The target is a Mor transcription activator domain-containing protein from Gammaproteobacteria.

Target sequence: MVIEIIAIIGLNSTMKLIKSFGGTTFPIGKGIRFLGGPNAKRLRTILSDAEIKELSIYFAGVPLYLPRCDRVLREIRNRVFLKEYHAMRQAGASSLKCMRELPPKYGVTDRYGWDLLKKHRELVKSTGSVK

Starting nanobody, numbered sequentially along the chain: QVQLVESGGGLVQAGGSLRLSCAASGFTGDIDIMAWYRQAPGKEREWVAAILSAGGTTKYADSVKGRFTISRDNAKNTVYLQMNSLKPEDTAVYYCYVFDGGDYWGQGTQVTVSA

The predicted pose of the binder on its target:
Amino acid sequence: MVIEIIAIIGLNSTMKLIKSFGGTTFPIGKGIRFLGGPNAKRLRTILSDAEIKELSIYFAGVPLYLPRCDRVLREIRNRVFLKEYHAMRQAGASSLKCMRELPPKYGVTDRYGWDLLKKHRELVKSTGSVK
Amino acid sequence: QVQLVESGGGLVQAGGSLRLSCAASGFTGDIDIMAWYRQAPGKEREWVAAILSAGGTTKYADSVKGRFTISRDNAKNTVYLQMNSLKPEDTAVYYCYVFDGGDYWGQGTQVTVSA
């Protein structure tokens, strides 16, 4: 859900949306009735008319699940951490070298970094999905 | 270190075609989101199309569906916008956008569609 919102309005506008309405499910309607209605009016305090219009077209009556802001930021950071780890591994770096460098770079503890890798490996094994 | 280099803009007659390219460098692994936006004079920048992840799911604004095609070359981290059946209202500066841990925007390339 958040990745699709970012694709349409960008990260900065998505974070405004999350900061204002995070932890809720925001109703998105379609057409002039939504765009002239009270929910679109609430969005105009933080988003442009063009952004609101594109969200209404794309989601067309599908409610937006908006996670809390701290969760979104943590998930983005963790995603980038994991991508860099796997790229370094593929380029031949040892896991120990990666874990010496990456946790300080991303502002997390060594323990958190190792726990993130463990959680990711477990998720990959259970789903067969990675990335 | 991160760079987005747009190319392929120009002047074209209505009904014509144009292909935009955006080469992205400095990113680690597959880029999460690549997209195109456009901004006409006196108007707000608007989303045109996006391609989500290496899986290649594509989405389009209603105004360009059936005429524009977004694609990407993951080996080159390059996104393309094939624009067919161009109309004067497609005249705008077209911006490459990347999301990969943050927002990244290109400098824009001008597309002008003459009647």
């Amino acid at each position: 859900m958040v990745i699709e919102i970012i694709a349409i309005i960008g990260l900065n506008s998505t974070m405004k949306l999350i900061k204002s309405f995070g932890g809720t499910t925001f109703p998105i309607g379609k057409g002039i009735r939504f765009l002239g209605g009270p929910n679109a009016k609430r969005l105009r305090t933080i988003l442009s008319d063009a952004e609101i219009k594109e969200l209404s077209i794309y989601f067309a009556g599908v409610p937006l699940y908006l996670p809390r802001c701290d969760r979104v930021l943590r998930e983005i950071r963790n995603r980038v951490f994991l991508k860099e780890y796997h790229a370094m591994r593929q380029a031949g770096a040892s896991s120990l070298k990666c874990m010496r460098e990456l946790p300080p770079k991303y502002g997390v503890t060594d323990r958190y970094g190792w726990d993130l890798l463990k959680k990711h490996r477990e998720l990959v094994k259970s789903t067969g999905s990675v990335k | 270190q991160v760079q987005l280099v747009e190319s392929g803009g120009g002047l074209v007659q209505a009904g014509g075609s144009l292909r935009l390219s955006c080469a992205a460098s400095g990113f680690t692994g597959d880029i999460d989101i690549m997209a195109w936006y456009r901004q006409a004079p006196g108007k707000e920048r608007e989303w045109v199309a996006a391609i989500l992840s290496a899986g290649g799911t594509t989405k389009y604004a209603d105004s360009v569906k059936g005429r524009f095609t977004i694609s990407r070359d993951n080996a080159k981290n390059t996104v393309y916008l094939q624009m067919n059946s161009l109309k004067p209202e497609d005249t705008a500066v077209y911006y490459c956008y990347v999301f990969d841990g943050g927002d990244y925007w290109g400098q824009g390339t001008q597309v002008t569609v003459s009647a």

All structures and binding outcomes described here are computed predictions rather than measurements.

The first round makes the replacement Y97H in CDR3 of the starting nanobody, which serves as the baseline. Y97 lies against target G10 and hydrogen-bonds to the backbone of target L11. The variant is predicted to bind far worse. It has no reliable placement on the target, perhaps because the shorter histidine cannot reach the backbone as tyrosine does.

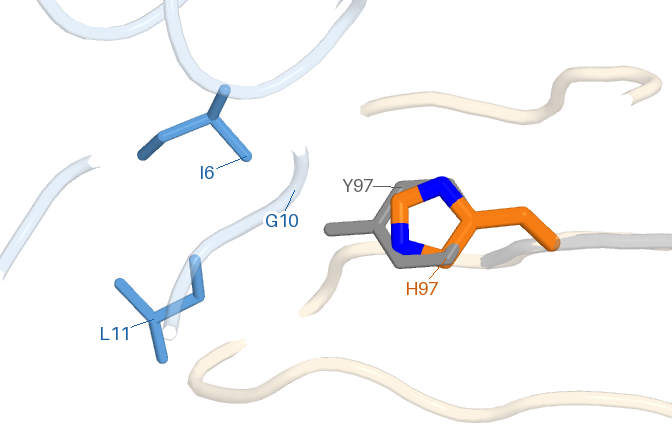
Y97H overlaid on the baseline pose near target I6, G10 and L11, with the old side chain gray, the new one orange and target residues blue. Dashes in these pictures mark polar contacts in a single prediction; the text goes by what most predictions agree on, which may be fewer bonds.

Round two combines D32L + G101S. In CDR1, D32 forms salt bridges with target R79 and K83, while G101 in CDR3 only grazes target L11, I76 and V80. Predicted binding is much worse, and no dependable pose emerges. Leucine cannot pair with the basic side chains, a plausible cost, although the serine may also contribute.

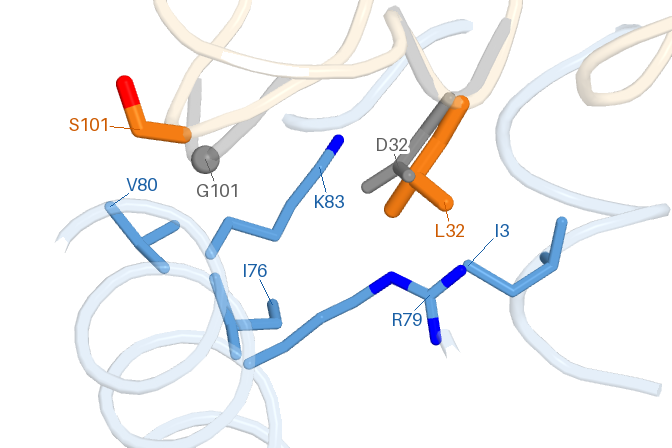
D32L + G101S overlaid on the baseline pose, with target I3, I76, R79, V80 and K83.

I31A, in round three, shortens a CDR1 residue that has only slight contact with target K83. This variant is expected to bind far worse, and its position on the target is uncertain. So faint a contact does not explain the loss; the isoleucine may instead support the shape of the loop.

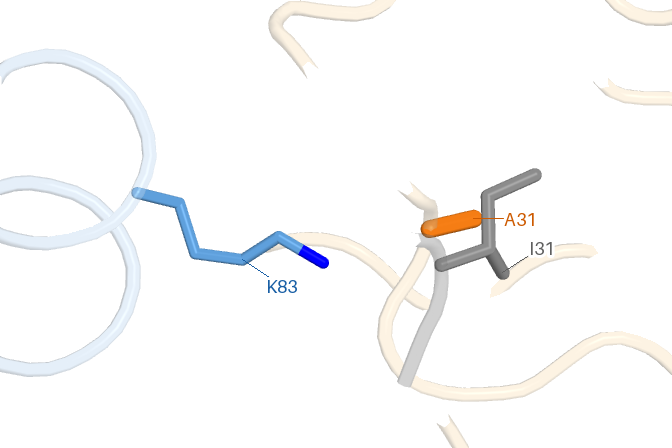
I31A beside target K83.

Round four tests D103S in CDR3. The aspartate rests on target L11 and hydrogen-bonds to the backbone of L11 and N12, as well as to the N12 side chain. The prediction is for much worse binding, with no trustworthy complex. A carboxylate is a good partner for backbone amides at the start of a helix, and a short, neutral serine probably cannot take its place.

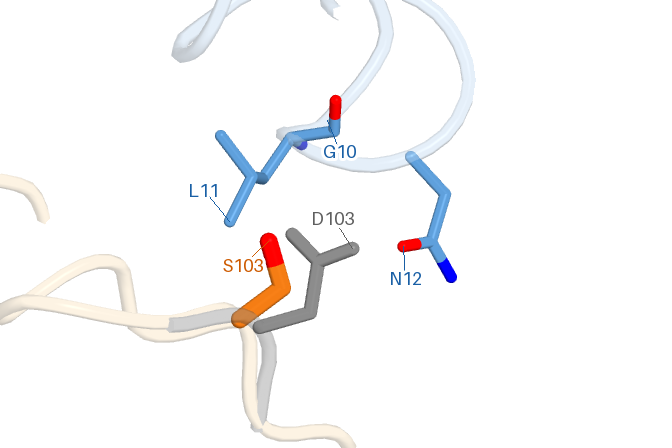
D103S overlaid on the baseline pose, with target G10, L11 and N12.

In round five, L52P alters a CDR2 leucine that brushes target E4 and A7. Binding is predicted to be far worse, and the nanobody finds no settled pose. Proline restricts the backbone and removes an amide hydrogen, so distortion of CDR2 seems a likelier cause than the loss of these light contacts.

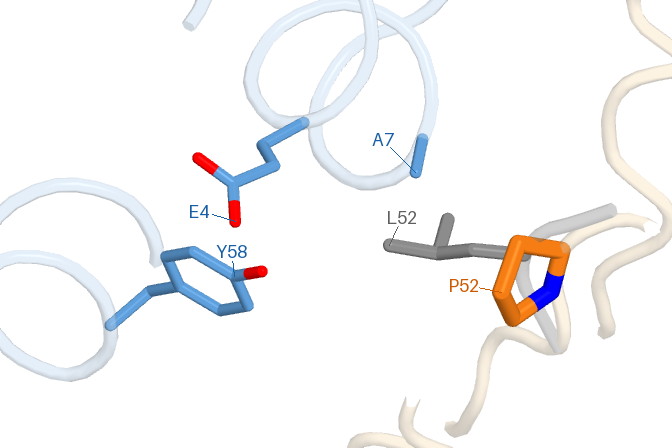
L52P overlaid on the baseline pose, with target E4, A7 and Y58.

Round six pairs S53E + F99Y. S53 in CDR2 has no consistent partner, whereas F99 in CDR3 sits against target I6, L11 and I76. The pair is predicted to bind better and becomes the baseline. E53 just reaches target R79, and Y99 keeps I6 and L11 while exchanging I76 for I3. An added negative charge may suit the basic patch, and tyrosine preserves an aromatic ring on the hydrophobic surface, but their contributions cannot be separated.

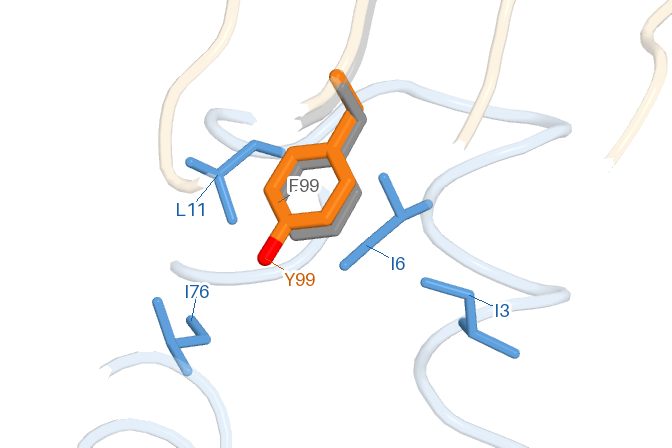
F99Y among target I3, I6, L11 and I76.

Round seven applies T28S to a CDR1 threonine that lightly touches target K83 and A87. Against the new baseline, it is predicted to bind far worse. No pose can be assigned with confidence, and the contacts offer little explanation for such a response to losing a methyl group.

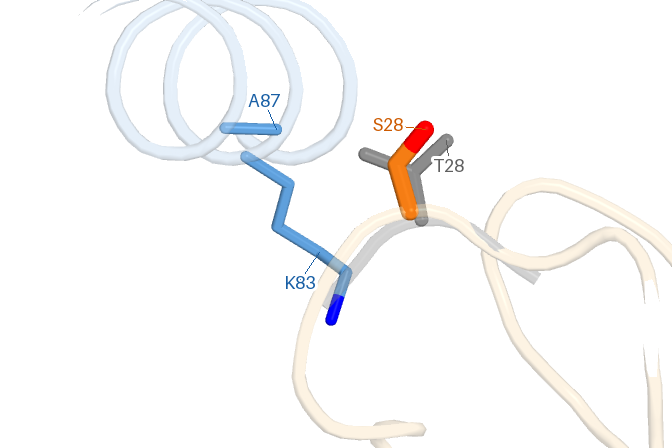
T28S near target K83 and A87.

D32Y + L52V follows in round eight, replacing the binder aspartate paired with target R79 and K83 and the leucine that now skims target I3 and A7. Modelled binding is much worse, and the complex is left without a reliable arrangement. As in round two, the loss of charge at position 32 is a reasonable suspect, though the bulky ring or the branched valine could also be responsible.

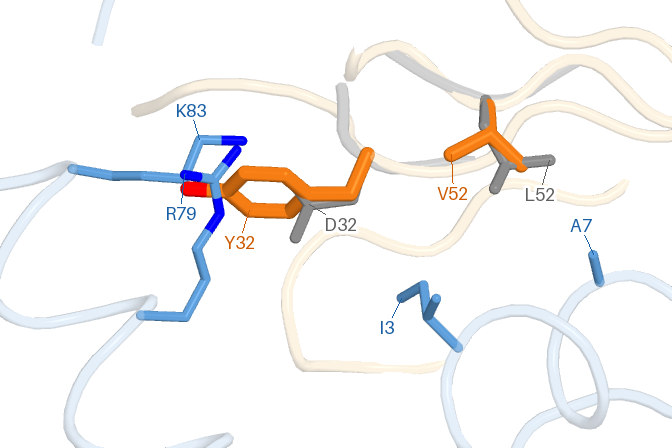
D32Y + L52V overlaid on the baseline pose, with target I3, A7, R79 and K83.

Round nine introduces T28H + G101V at two marginal contacts, with binder T28 near target K83 and A87 and binder G101 near target L11, I76 and V80. The result is predicted to bind far worse. H28 does pack against A87, and V101 against V80, but binder A50 loses its contact with target A7 and binder K59 its hydrogen bond to target Y58. The added bulk may shift the nanobody, gaining local contact at the expense of the fit elsewhere.

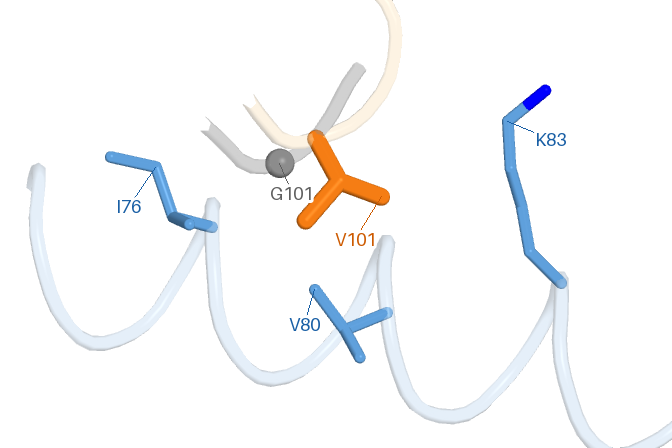
G101V with target I76, V80 and K83.

In round ten, D100H removes a CDR3 aspartate that forms a salt bridge with target K83. The variant is predicted to bind better and is carried forward. H100 packs against K83, which gains a salt bridge to binder E53. Binder T28 now meets target E84, and framework W47 meets target Y58. Framework E44 and CDR2 K59 lose hydrogen bonds, but binder E46 also no longer sits close to the like-charged target E54. With D32 and E53 available, the aspartate at 100 may have been surplus charge around K83.

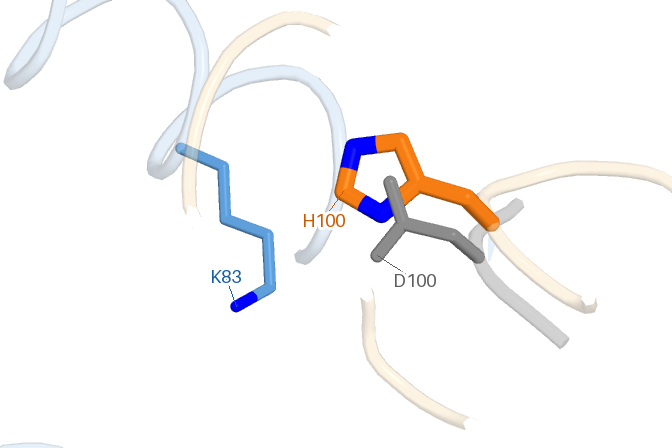
D100H beside target K83.

Round eleven makes E53T + Y99F. In this baseline, binder E53 forms salt bridges with target R79 and K83, and binder Y99 lies on target I6 and L11. Far worse binding is predicted. T53 has no lasting contact, F99 regains target I76, and binder W47 loses target Y58. Removal of the salt bridges is a likely cost, although the missing tyrosine hydroxyl may matter too.

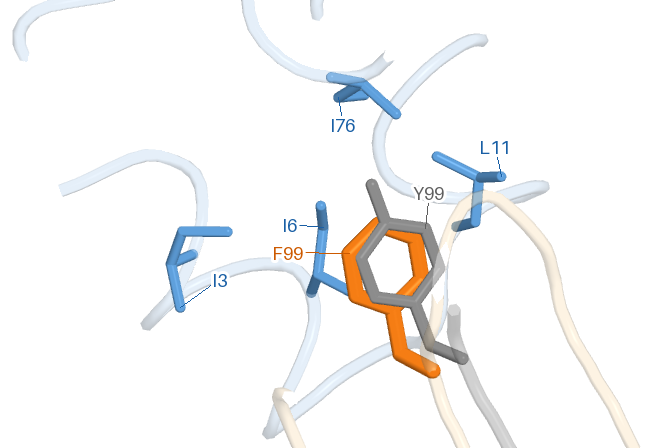
Y99F among target I3, I6, L11 and I76.

Round twelve tests D32N + Y97L. Binder D32 touches target I3 and pairs with R79 and K83, and binder Y97 hydrogen-bonds to the target L11 backbone. This combination is expected to bind much worse. The nanobody adopts a different pose, with N32 grazing target A7, I8 and E54 and L97 lying on target I57. Losing both a charge and a hydroxyl probably removes anchors that set the original orientation.

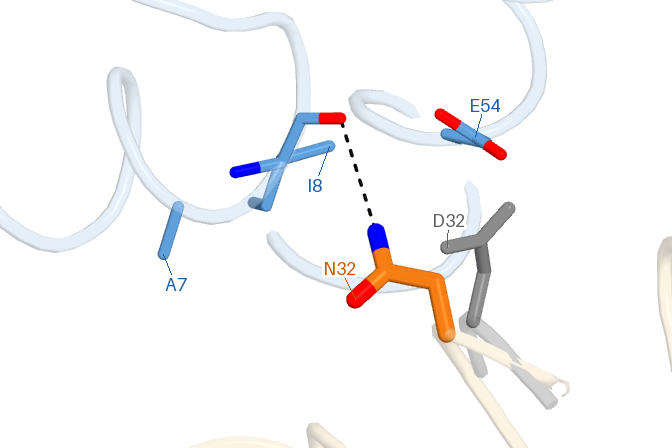
D32N with target A7, I8 and E54, the old binder overlaid on the variant's pose.

D30Y + G102L, in round thirteen, changes a CDR1 aspartate whose backbone hydrogen-bonds to target K83 and a CDR3 glycine in faint contact with target L11. Binding comes out far worse in the prediction, with no credible pose. Either large side chain might crowd the interface, and the loop may need the flexibility of glycine.

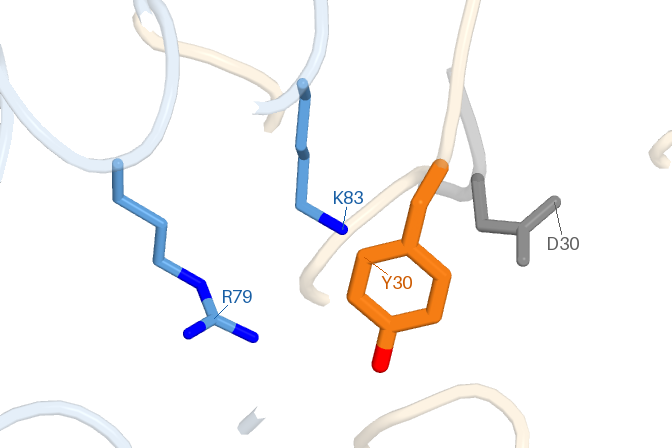
D30Y overlaid on the baseline pose, with target R79 and K83.

Round fourteen combines M34S + Y99F. M34 in CDR1 has no regular contact with the target, while binder Y99 covers target I6 and L11. The variant is predicted to bind far worse. S34 likewise has no steady partner and F99 again reaches target I76. Binder K59 recovers its hydrogen bond to target Y58, but W47 loses its packing there, and binder E53 loses its salt bridge to target K83. The recurrence of Y99F suggests that tyrosine matters, but position 34 usually points into the nanobody core, so serine could also unsettle the fold.

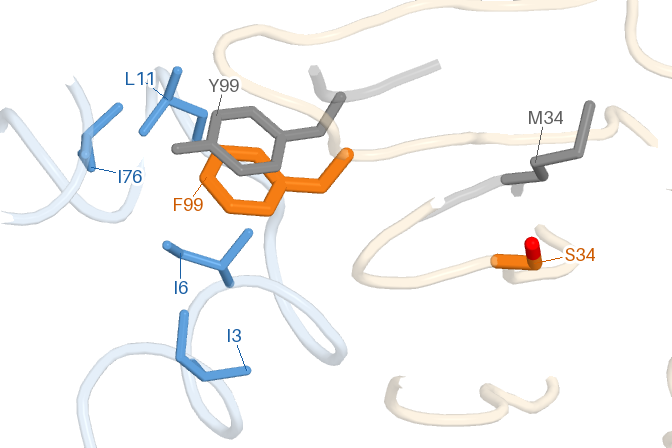
Y99F + M34S, with target I3, I6, L11 and I76.

In round fifteen, Y97D replaces the binder tyrosine that hydrogen-bonds to the target L11 backbone. Predicted binding is much worse, and no convincing placement is found. Aspartate, like histidine and leucine, is shorter than tyrosine, which supports the inference that this position needs a polar group held at the end of a long ring-bearing side chain.

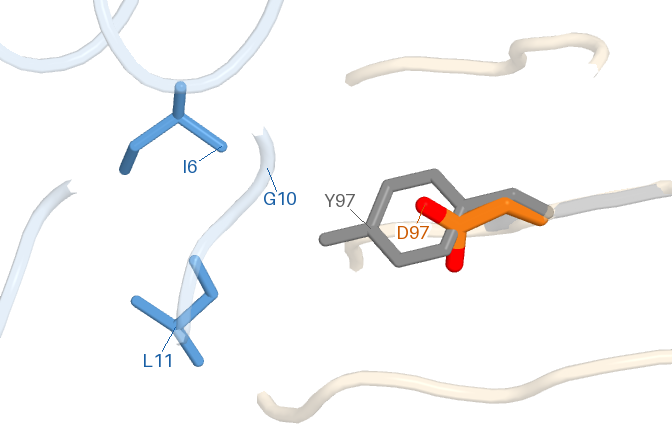
Y97D overlaid on the baseline pose, with target I6, G10 and L11.

Round sixteen makes G29L + D103G. Binder G29 lies at the fringe of target K83 and A87, and binder D103 rests on target L11. The pair is predicted to bind far worse, leaving the pose undetermined. Together with round four, this is consistent with a need for the aspartate, although leucine in place of a CDR1 glycine may be disruptive in its own right.

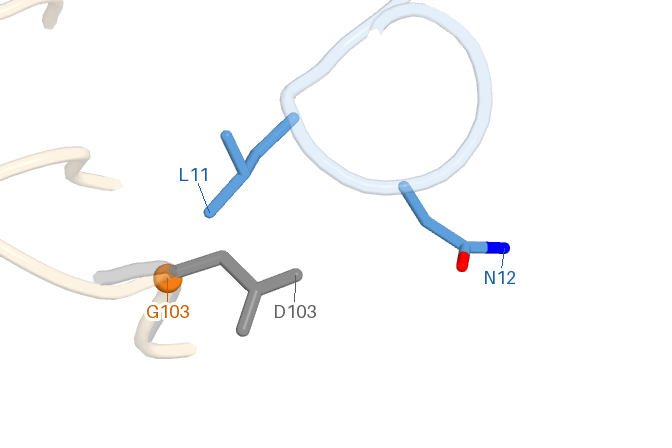
D103G overlaid on the baseline pose, with target L11 and N12.

Round seventeen introduces T28S + D30S in CDR1, where T28 packs against target E84 and the D30 backbone hydrogen-bonds to target K83. Better binding is predicted, and the variant becomes the baseline. Both serines keep the contacts of their predecessors, so these do not explain the gain; less negative charge near E84 is one possibility. T28S fared very differently alone in round seven, which suggests that its effect depends on the surrounding sequence.

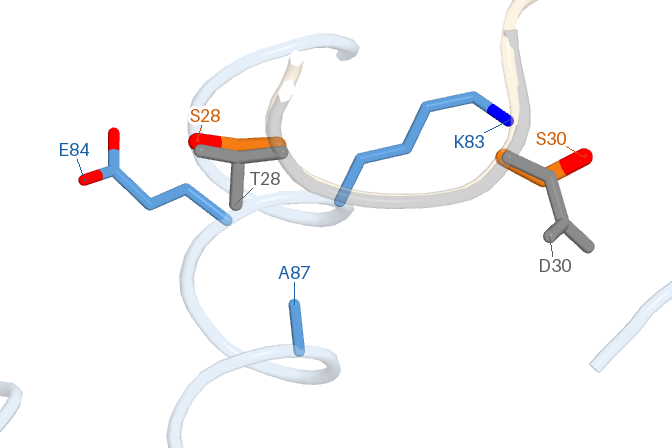
T28S + D30S with target K83, E84 and A87.

In round eighteen, S30D restores the aspartate at the binder position whose backbone bonds to target K83, leaving S28 in place. The variant is predicted to bind worse, and the baseline stands. D30 keeps that bond, but binder D62 loses its backbone hydrogen bond to target E54, and binder D103 its bonds to the backbone of target L11 and N12. This comparison isolates a benefit of serine at position 30, perhaps because extra charge there subtly shifts the whole nanobody.

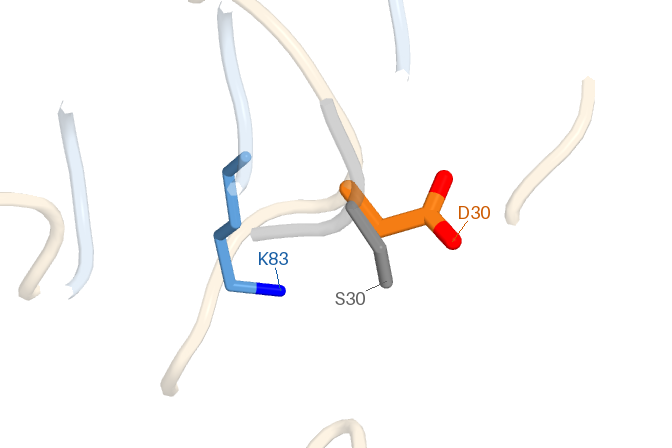
S30D beside target K83.

The best design overall is that of round seventeen, carrying T28S + D30S + S53E + F99Y + D100H. It is predicted to bind far better than the starting nanobody, with a confidently modelled interface.

Its sequence is: QVQLVESGGGLVQAGGSLRLSCAASGFSGSIDIMAWYRQAPGKEREWVAAILEAGGTTKYADSVKGRFTISRDNAKNTVYLQMNSLKPEDTAVYYCYVYHGGDYWGQGTQVTVSA

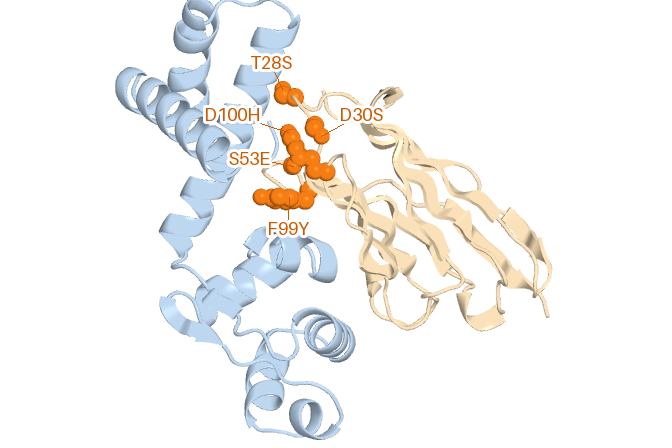
The final complex, with the target pale blue, the binder pale orange and side chains that differ from the start shown as orange spheres.

Against this target, the predictions favor carefully placed negative charge. Acidic side chains at binder positions 32 and 53 pair with target R79 and K83, while nearby positions do better without aspartate, preferring serine at 30 and histidine at 100. At target L11 and N12, the predictions favor a tyrosine at 97 and an aspartate at 103, both hydrogen-bonding to the backbone.

The hydrophobic surface formed by target I3, I6, A7, I8 and L11 is covered by binder I33, W47, A50, L52 and Y99, and binder W47, K59, Y60 and D62 extend the interface over target E54, I57 and Y58. Most of these positions are never varied, so their value is inferred from the structure. Tyrosine appears preferable to phenylalanine at 99, although that replacement is never tested alone.

The predictions argue against shortening Y97 or D103, removing the charges at 32 and 53, placing proline at 52 or trimming I31. Variants that enlarge the loop glycines at 29, 101 and 102 also fare poorly, though always alongside another replacement. Even residues that scarcely touch the target therefore call for caution, since they may hold the loops in the shape that the main contacts require.